# A minibinder on the surface of a Neisseria periplasmic protein

The surface we are looking at belongs to a periplasmic protein from Neisseria sp. 3986. It consists of one face of a helix, rich in alanine and carrying a few charged side chains, and a short strand beside it. An 81-residue helical minibinder lies across both. All the structures and changes in binding that follow come from computation, and none has been measured.

Here is the target: MKKTFTALLISAAAASPLAMAKDVNIAENTSGLPAAQVENIARAAMALGAKEPLVIQKSADGVRISGSDSAVCQVKLSQDANPKILNVSCKK

And here is the starting binder: NISEEELEEIAEEFFEQAAENNPDGKLSKETLEEVKDLFVELAKKKKLPKSTAINAILIFLGEYPGDNAKEELEEHIEKLG

Folding the sequences together gives this model.
């Protein structure tokens, strides 16, 4: 059952090439957040100046995103079972 | 202040991703496009800083707007300074 085998490559084509073209290059993600939420905060960090690859790490009240260009973004999350983004702030 | 071109580019990217990530979602791509255009118009009118505009998009999309997305967006932006 090698899911990274050829069958997976064929099935990925059925999942849409456009979805693959939208992937953000994340070198490390230890946030534990759902993939869609990770994608949204990663795109926000990039829009605010962070460059791929990104490193996303869990922080005290959310996540911290580091770009390859020394940009650092802080994402504040709610304390719910379904965390919501409360704020994104970036500095270089 | 964010430039108009930069604001439109950012809004288009985020709203398009919301449509792609919401296949069972309550909003069509056409509705999201209308909400995107309204967001850009309102953000320009209020002259929001870039970081404020990006935060507004993220918070708004995270609320999963329903059929009243246009009114909800207007109300959300009115809360911003």
């Amino acid at each position: 059952m090698k899911k990274t085998f050829t069958a997976l490559l064929i099935s990925a084509a059925a999942a849409s090439p456009l979805a693959m073209a939208k992937d953000v290059n994340i070198a490390e993600n230890t946030s534990g957040l759902p993939a869609a939420q990770v994608e949204n905060i990663a795109r926000a960090a990039m829009a605010l100046g962070a460059k791929e690859p990104l490193v996303i790490q869990k922080s005290a009240d959310g996540v911290r995103i580091s770009g390859s260009d020394s940009a650092v973004c802080q994402v504040k999350l709610s304390q719910d079972a379904n965390p919501k983004i409360l704020n994104v702030s970036c500095k270089k | 202040n964010i430039s108009e071109e930069e604001l439109e580019e950012i809004a288009e990217e985020f709203f398009e991703q919301a449509a792609e990530n919401n296949p069972d979602g309550k909003l069509s791509k056409e509705t999201l496009e209308e909400v995107k255009d309204l967001f850009v118009e309102l953000a320009k009118k209020k002259k929001l800083p870039k970081s404020t505009a990006i935060n507004a998009i993220l918070i708004f999309l995270g609320e999963y707007p329903g059929d009243n997305a246009k009114e909800e967006l207007e109300e959300h932006i009115e809360k911003l300074g």

At the outset, binder helix 1 meets the target's helix through F14 and Q17. Binder helix 3 spans the helix and strand with K50, I54, N55, L58 and I59, and the binder's E63 follows in a loop. We compare each mutant with the working design, the best one so far.

## 1. Positions 13 and 55

The variant with E to W at position 13 and N to L at position 55 is predicted to bind worse, so we drop it. The binder's E13 only grazes target R43, but its N55 hydrogen-bonds to target N87 and the backbone of V88. Leucine cannot make those bonds, and the mutant has no reliable placement. That suggests a cause, though the tryptophan may share the blame.

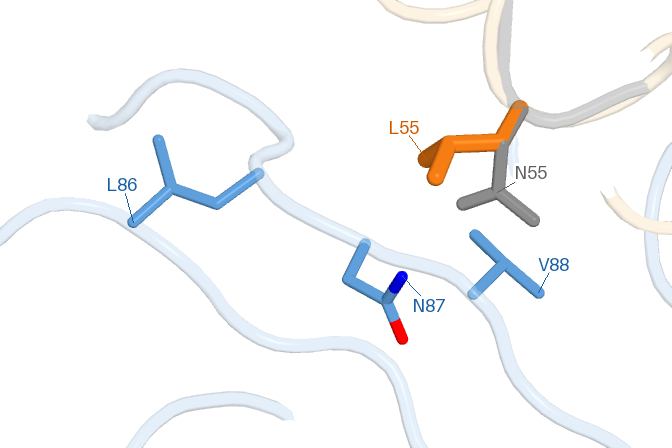
N to L at binder position 55, laid onto the earlier pose near target L86, N87 and V88, with the old side chain gray, the new one orange and target residues blue. These views use one predicted model apiece and draw its polar contacts as dashes; some don't hold up in repeat predictions, and the text doesn't count them.

## 2. Position 16

For E to D at position 16, binding probably stays about the same. Neither acid holds a steady contact with the target, so shortening the side chain plausibly costs little. A salt bridge appears between binder E13 and target R43, without an overall gain, and we keep the starting design.

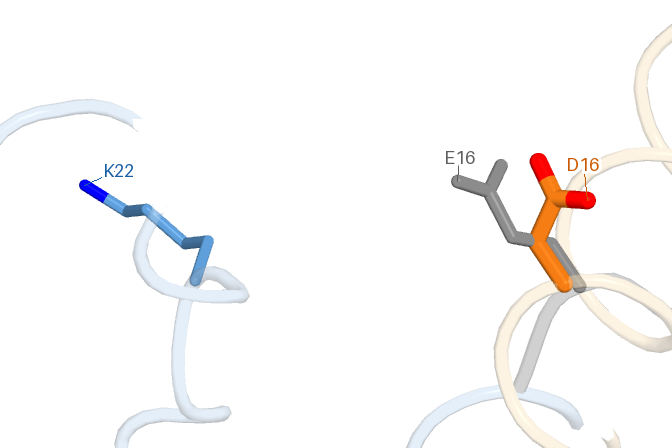
E to D at binder position 16, with target K22.

## 3. Position 55

With the working design as the baseline, N to D at position 55 lowers predicted affinity. The mutant finds no convincing pose. Aspartate has nearly the shape of asparagine, but it is charged and its side chain cannot donate a hydrogen bond. We can infer that target N87 and V88 favor a neutral amide here.

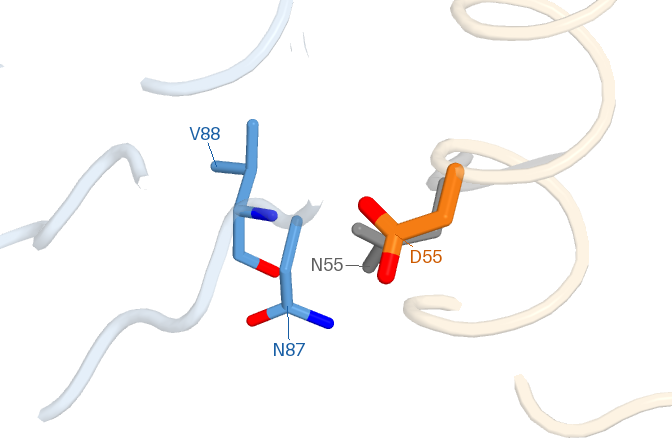
N to D at binder position 55, laid onto the earlier pose beside target N87 and V88.

## 4. Positions 54 and 63

Per the model, I to T at position 54 together with E to M at position 63 probably impairs recognition. The binder's I54 rests against target A44, A47 and L48, while its E63 forms a salt bridge with target K84. Threonine offers less hydrophobic surface and methionine has no charge. Either could explain why the mutant cannot be placed with confidence.

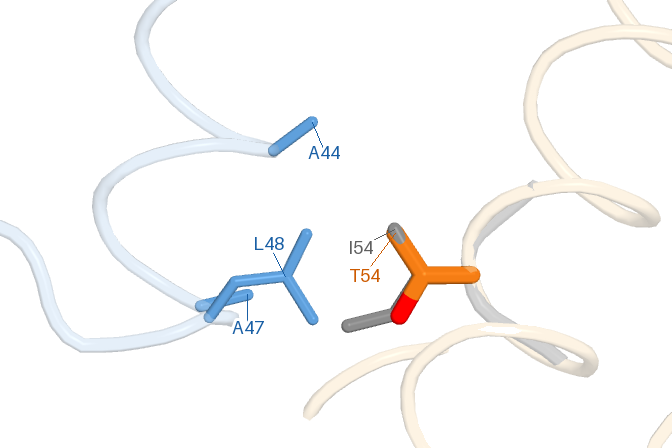
I to T at binder position 54, laid onto the earlier pose against target A44, A47 and L48.

## 5. Position 50

For K to A at position 50, the model's answer is weaker binding. The binder's lysine touches target A47 and hydrogen-bonds to its backbone, near the end of the helix. Alanine has neither the reach nor the donor group, which may be why the pose becomes uncertain.

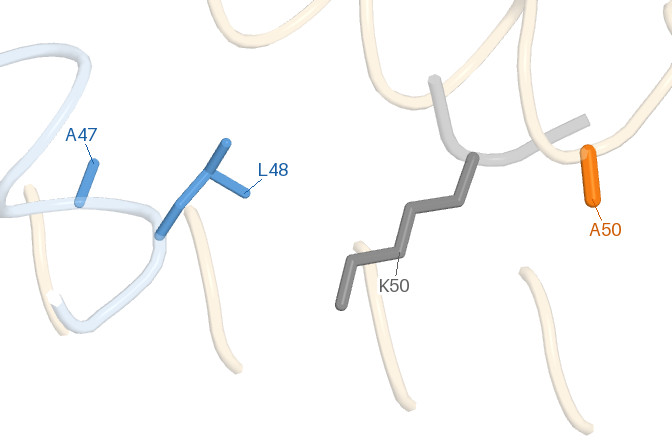
K to A at binder position 50, with target A47 and L48.

## 6. Position 13

In silico, E to D at position 13 should raise affinity. The glutamate brushes target R43, and the shorter aspartate brushes target K22 instead. An acid is a reasonable neighbor for these basic residues, but such faint contacts do not explain the gain. We carry D13 forward in the working design.

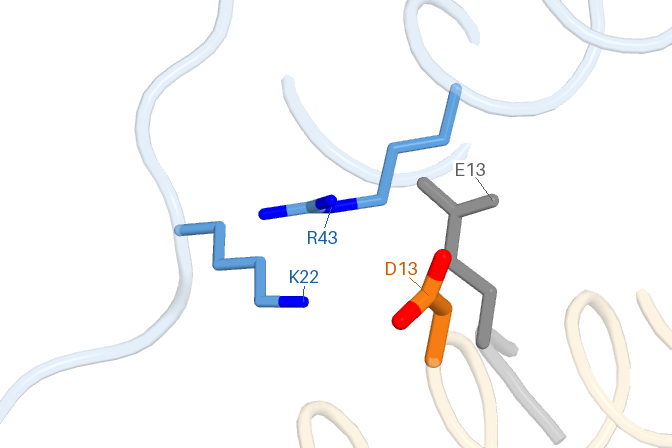
E to D at binder position 13, with target K22 and R43.

## 7. Position 14

The variant with I in place of F at position 14 is expected to bind worse, and we set it aside. The binder's phenylalanine lies against N40, R43 and A44 on the target helix. With isoleucine there is no dependable pose, perhaps because a shorter, branched side chain cannot cover that surface as a flat ring does.

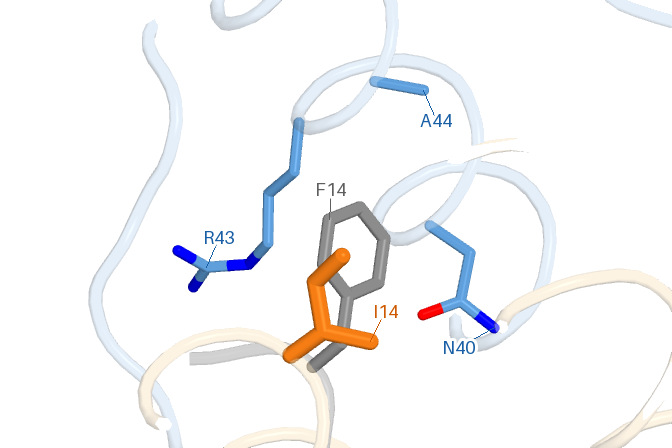
F to I at binder position 14, laid onto the earlier pose by target N40, R43 and A44.

## 8. Positions 21 and 55

With N to D at position 21 and N to W at position 55, binding probably deteriorates sharply. In the working design, binder N21 touches target A36, and binder N55 still bonds to target N87 and V88. The mutant has no trustworthy placement. A bulky indole replacing the amide fits our earlier reasoning about position 55, but we cannot separate it from the new charge at 21.

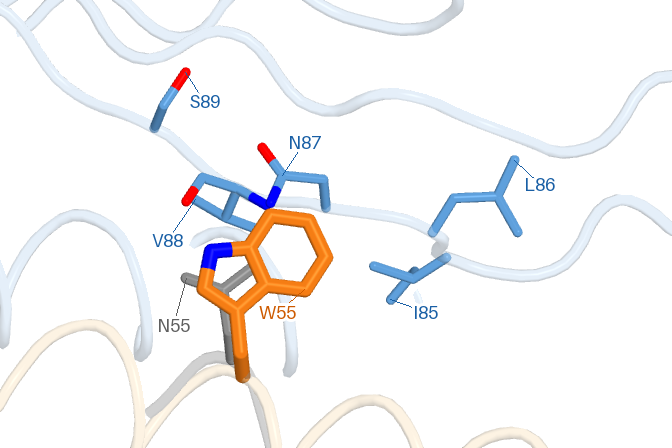
N to W at binder position 55, laid onto the earlier pose along target I85 through S89.

## 9. Position 14

Against the working design, F to L at position 14 greatly lowers predicted affinity. The binder again loses its well-defined seat on target N40, R43 and A44. Leucine is hydrophobic and comfortable in a helix, so those properties alone seem insufficient, and the ring's shape probably matters.

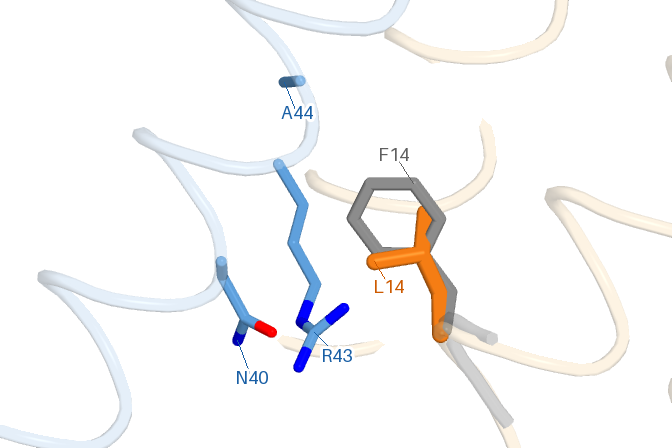
F to L at binder position 14, laid onto the earlier pose by target N40, R43 and A44.

## 10. Position 58

According to the model, L to F at position 58 probably impairs recognition severely. The binder's leucine fits between the target's helix, at N40 and A44, and its I85 and V88. The phenylalanine mutant yields no credible complex. A likely reading is that this space is too snug for a larger, rigid ring.

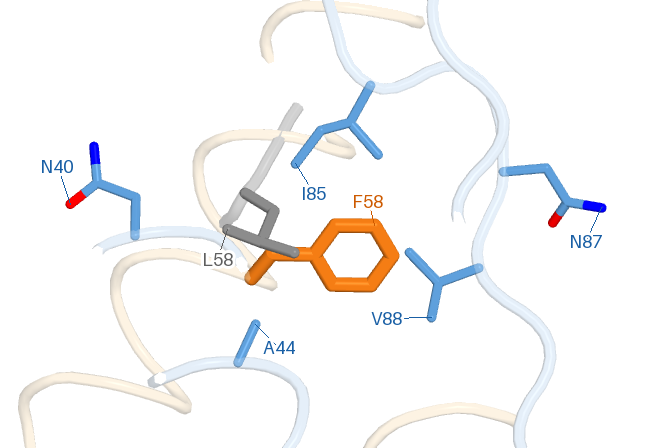
L to F at binder position 58, among target N40, A44, I85, N87 and V88.

## 11. Position 62

The model reports improved binding for G to D at position 62. The binder's glycine scarcely reaches target K84. Aspartate hydrogen-bonds to target Q37 and the backbone of I85, and also leans against I85, apparently taking up polar partners that glycine leaves unused. Elsewhere, binder Q17 gains a hydrogen bond to target E39. D62 joins the working design.

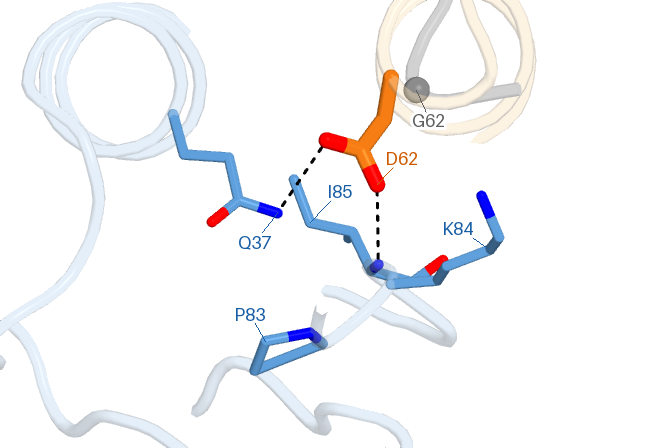
G to D at binder position 62, with target Q37, P83, K84 and I85.

## 12. Position 16

In silico, E to A at position 16 should strengthen binding. In the current working design, the binder's E16 has a salt bridge with target K22. Alanine gives that up and nestles against target A21, the pose shifts, and binder D13 settles against K22. A small nonpolar side chain may suit a close approach to this loop better than either acid. We keep A16.

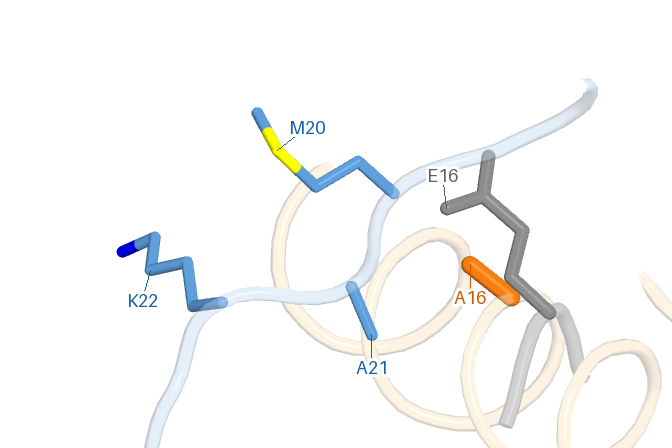
E to A at binder position 16, with target M20, A21 and K22.

## 13. Positions 50 and 63

The variant with K to R at position 50 and E to D at position 63 is predicted to bind better, and we keep both mutations. Arginine preserves the hydrogen bond to the backbone of target A47. Binder E63 has only a glancing contact with target K84 by now, whereas D63 lies against it and forms a salt bridge.

Farther away, binder E12 bonds to the backbone of target A19, binder N21 bonds to target E39, and binder E33 meets target P17. The closer charge pairing may help, but neither mutation is tested alone.

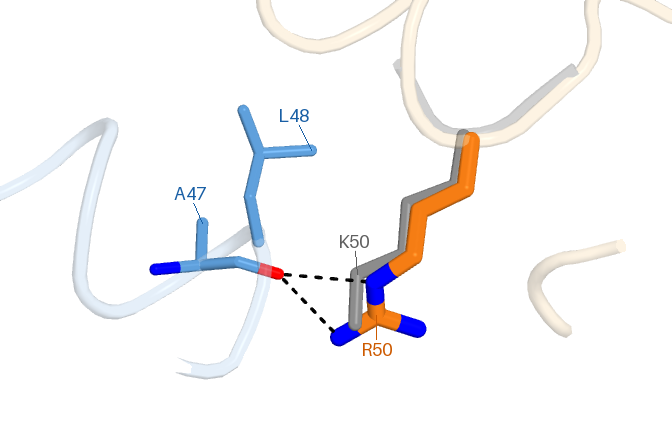
K to R at binder position 50, with the old binder laid onto the new pose near target A47 and L48.

## 14. Position 14

For F to M at position 14, binding probably weakens. Methionine keeps the contact with target A44 but loses R43. Binder Q17 now touches R43 and binder N21 bonds to target N40, but both give up their hydrogen bonds to target E39. Binder E33 also loses its bond to the backbone of target L18. The ring seems to help hold its neighbors in position, so F14 stays.

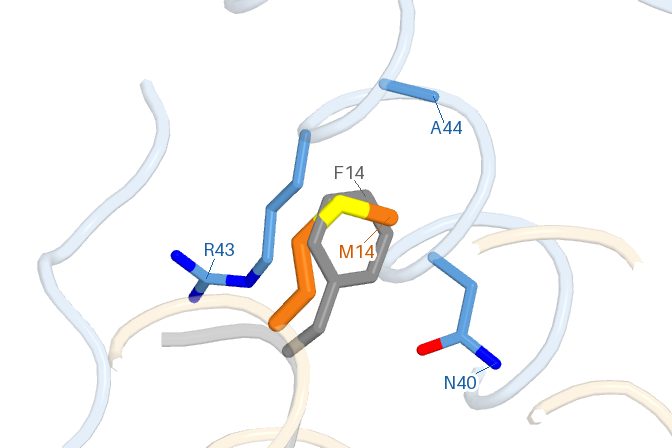
F to M at binder position 14, with target N40, R43 and A44.

## 15. Position 33

Relative to the working design, E to V at position 33 lowers computed affinity. From binder helix 2, the glutamate lies against target P17 and L18 and hydrogen-bonds to the L18 backbone. Valine touches both residues without that bond, and binder F15 loses contact with L18. New contacts from binder F14 to target N40 and binder R50 to target L48 apparently do not compensate.

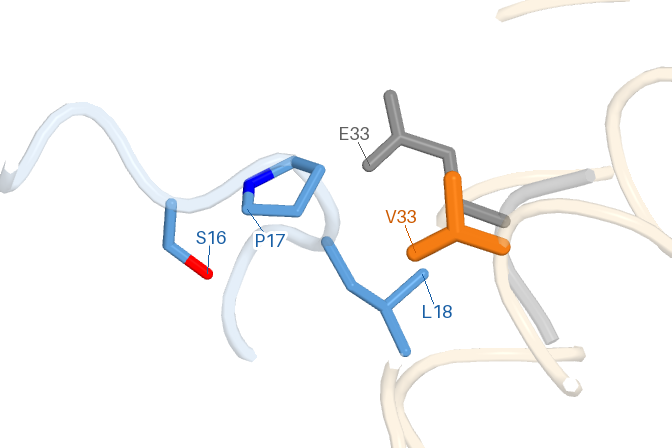
E to V at binder position 33, with target S16, P17 and L18.

## 16. Positions 31 and 51

Per the model, T to K at position 31 with S to E at position 51 probably leaves recognition about where it is. Binder position 31 has no lasting target contact either way. The binder's S51 skims target L48 and V88, while E51 rests on L48 and hydrogen-bonds to target S89. Binder R50 also reaches L48. The contacts do not reveal why no gain follows, and neither mutation is carried forward.

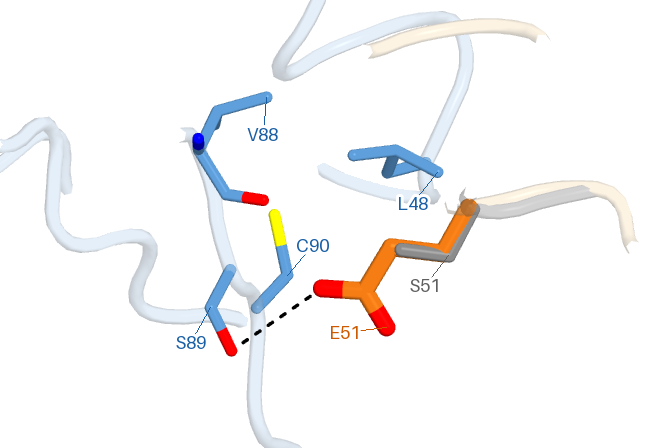
S to E at binder position 51, with target L48, V88, S89 and C90.

## 17. Position 14

The model's verdict on F to W at position 14 is much weaker binding. Tryptophan still touches target R43 and A44, but the pose moves. Binder I10 leaves target A47, binder E12 loses the backbone of target A19, and binder D13 leaves target K22. The larger ring probably displaces helix 1, so aromatic character alone does not seem enough.

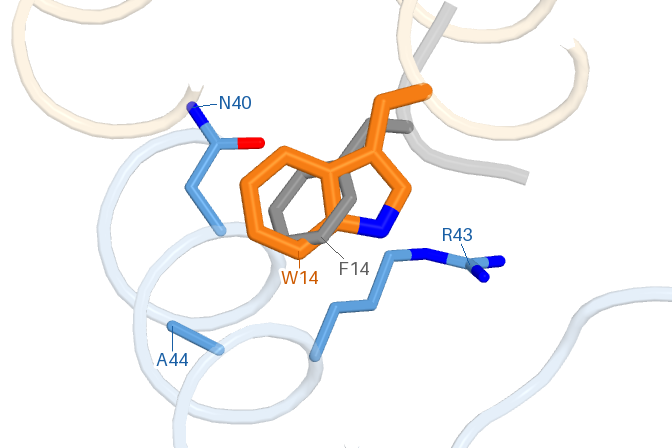
F to W at binder position 14, with target N40, R43 and A44.

## 18. Position 33

In silico, E to F at position 33 should lower affinity. Like valine, phenylalanine touches target P17 and L18 but lacks the backbone hydrogen bond, and binder F15 again loses L18. Binder Q17 gains a contact with target R43, to no overall benefit. Two quite different hydrophobic side chains share the same losses, which suggests that glutamate's bond helps position the target loop.

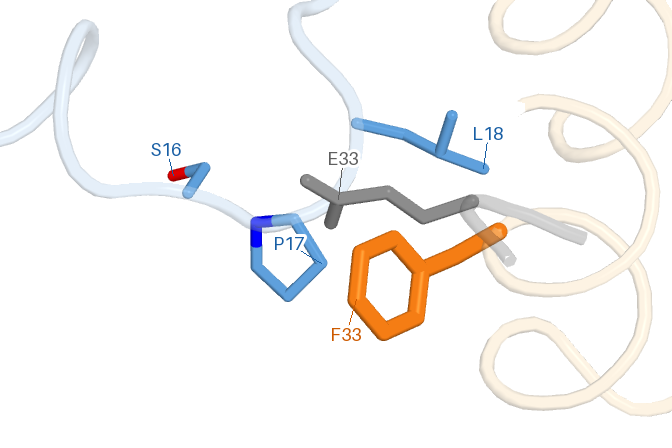
E to F at binder position 33, with target S16, P17 and L18.

## What this target wants

The best design is mutant 13, which carries D13, A16, R50, D62 and D63. It is predicted to bind far better than the starting design, with a confidently modelled interface.

Here is its sequence: NISEEELEEIAEDFFAQAAENNPDGKLSKETLEEVKDLFVELAKKKKLPRSTAINAILIFLDDYPGDNAKEELEEHIEKLG

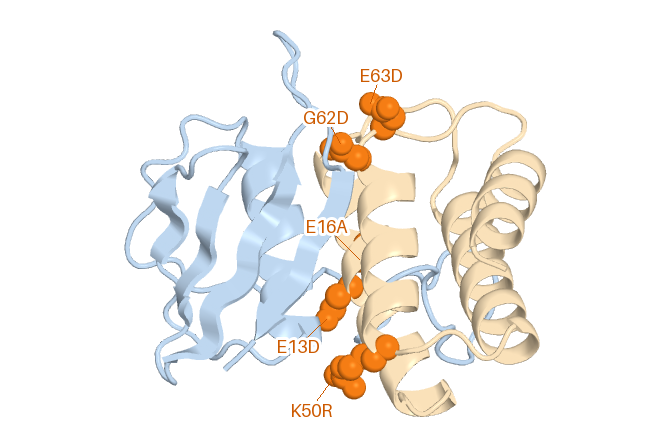
The whole final complex, with the target pale blue, the binder pale orange and the side chains that differ from the start as orange spheres.

At the center, the predictions favor a closely fitted hydrophobic surface. Binder F14 covers target R43 and A44, and smaller or larger replacements all fare worse. Binder L58 fits between the target's helix and strand, where phenylalanine is best avoided. Binder I54 covers target A44, A47 and L48, though its only test comes in a double mutant.

Around that center, the predictions favor polar side chains that can reach the target's backbone. On the binder, that means asparagine at 55 for N87 and V88, aspartate at 62 for Q37 and I85, and a long basic residue at 50 for A47. It also means glutamate at 33 for L18. Avoid aspartate at 55, alanine at 50 and valine or phenylalanine at 33.

At the edges, they favor short side chains on the binder: aspartate at 13 near target K22 and R43, and alanine at 16 against target A21. Aspartate at 63, facing target K84, is supported only together with R50.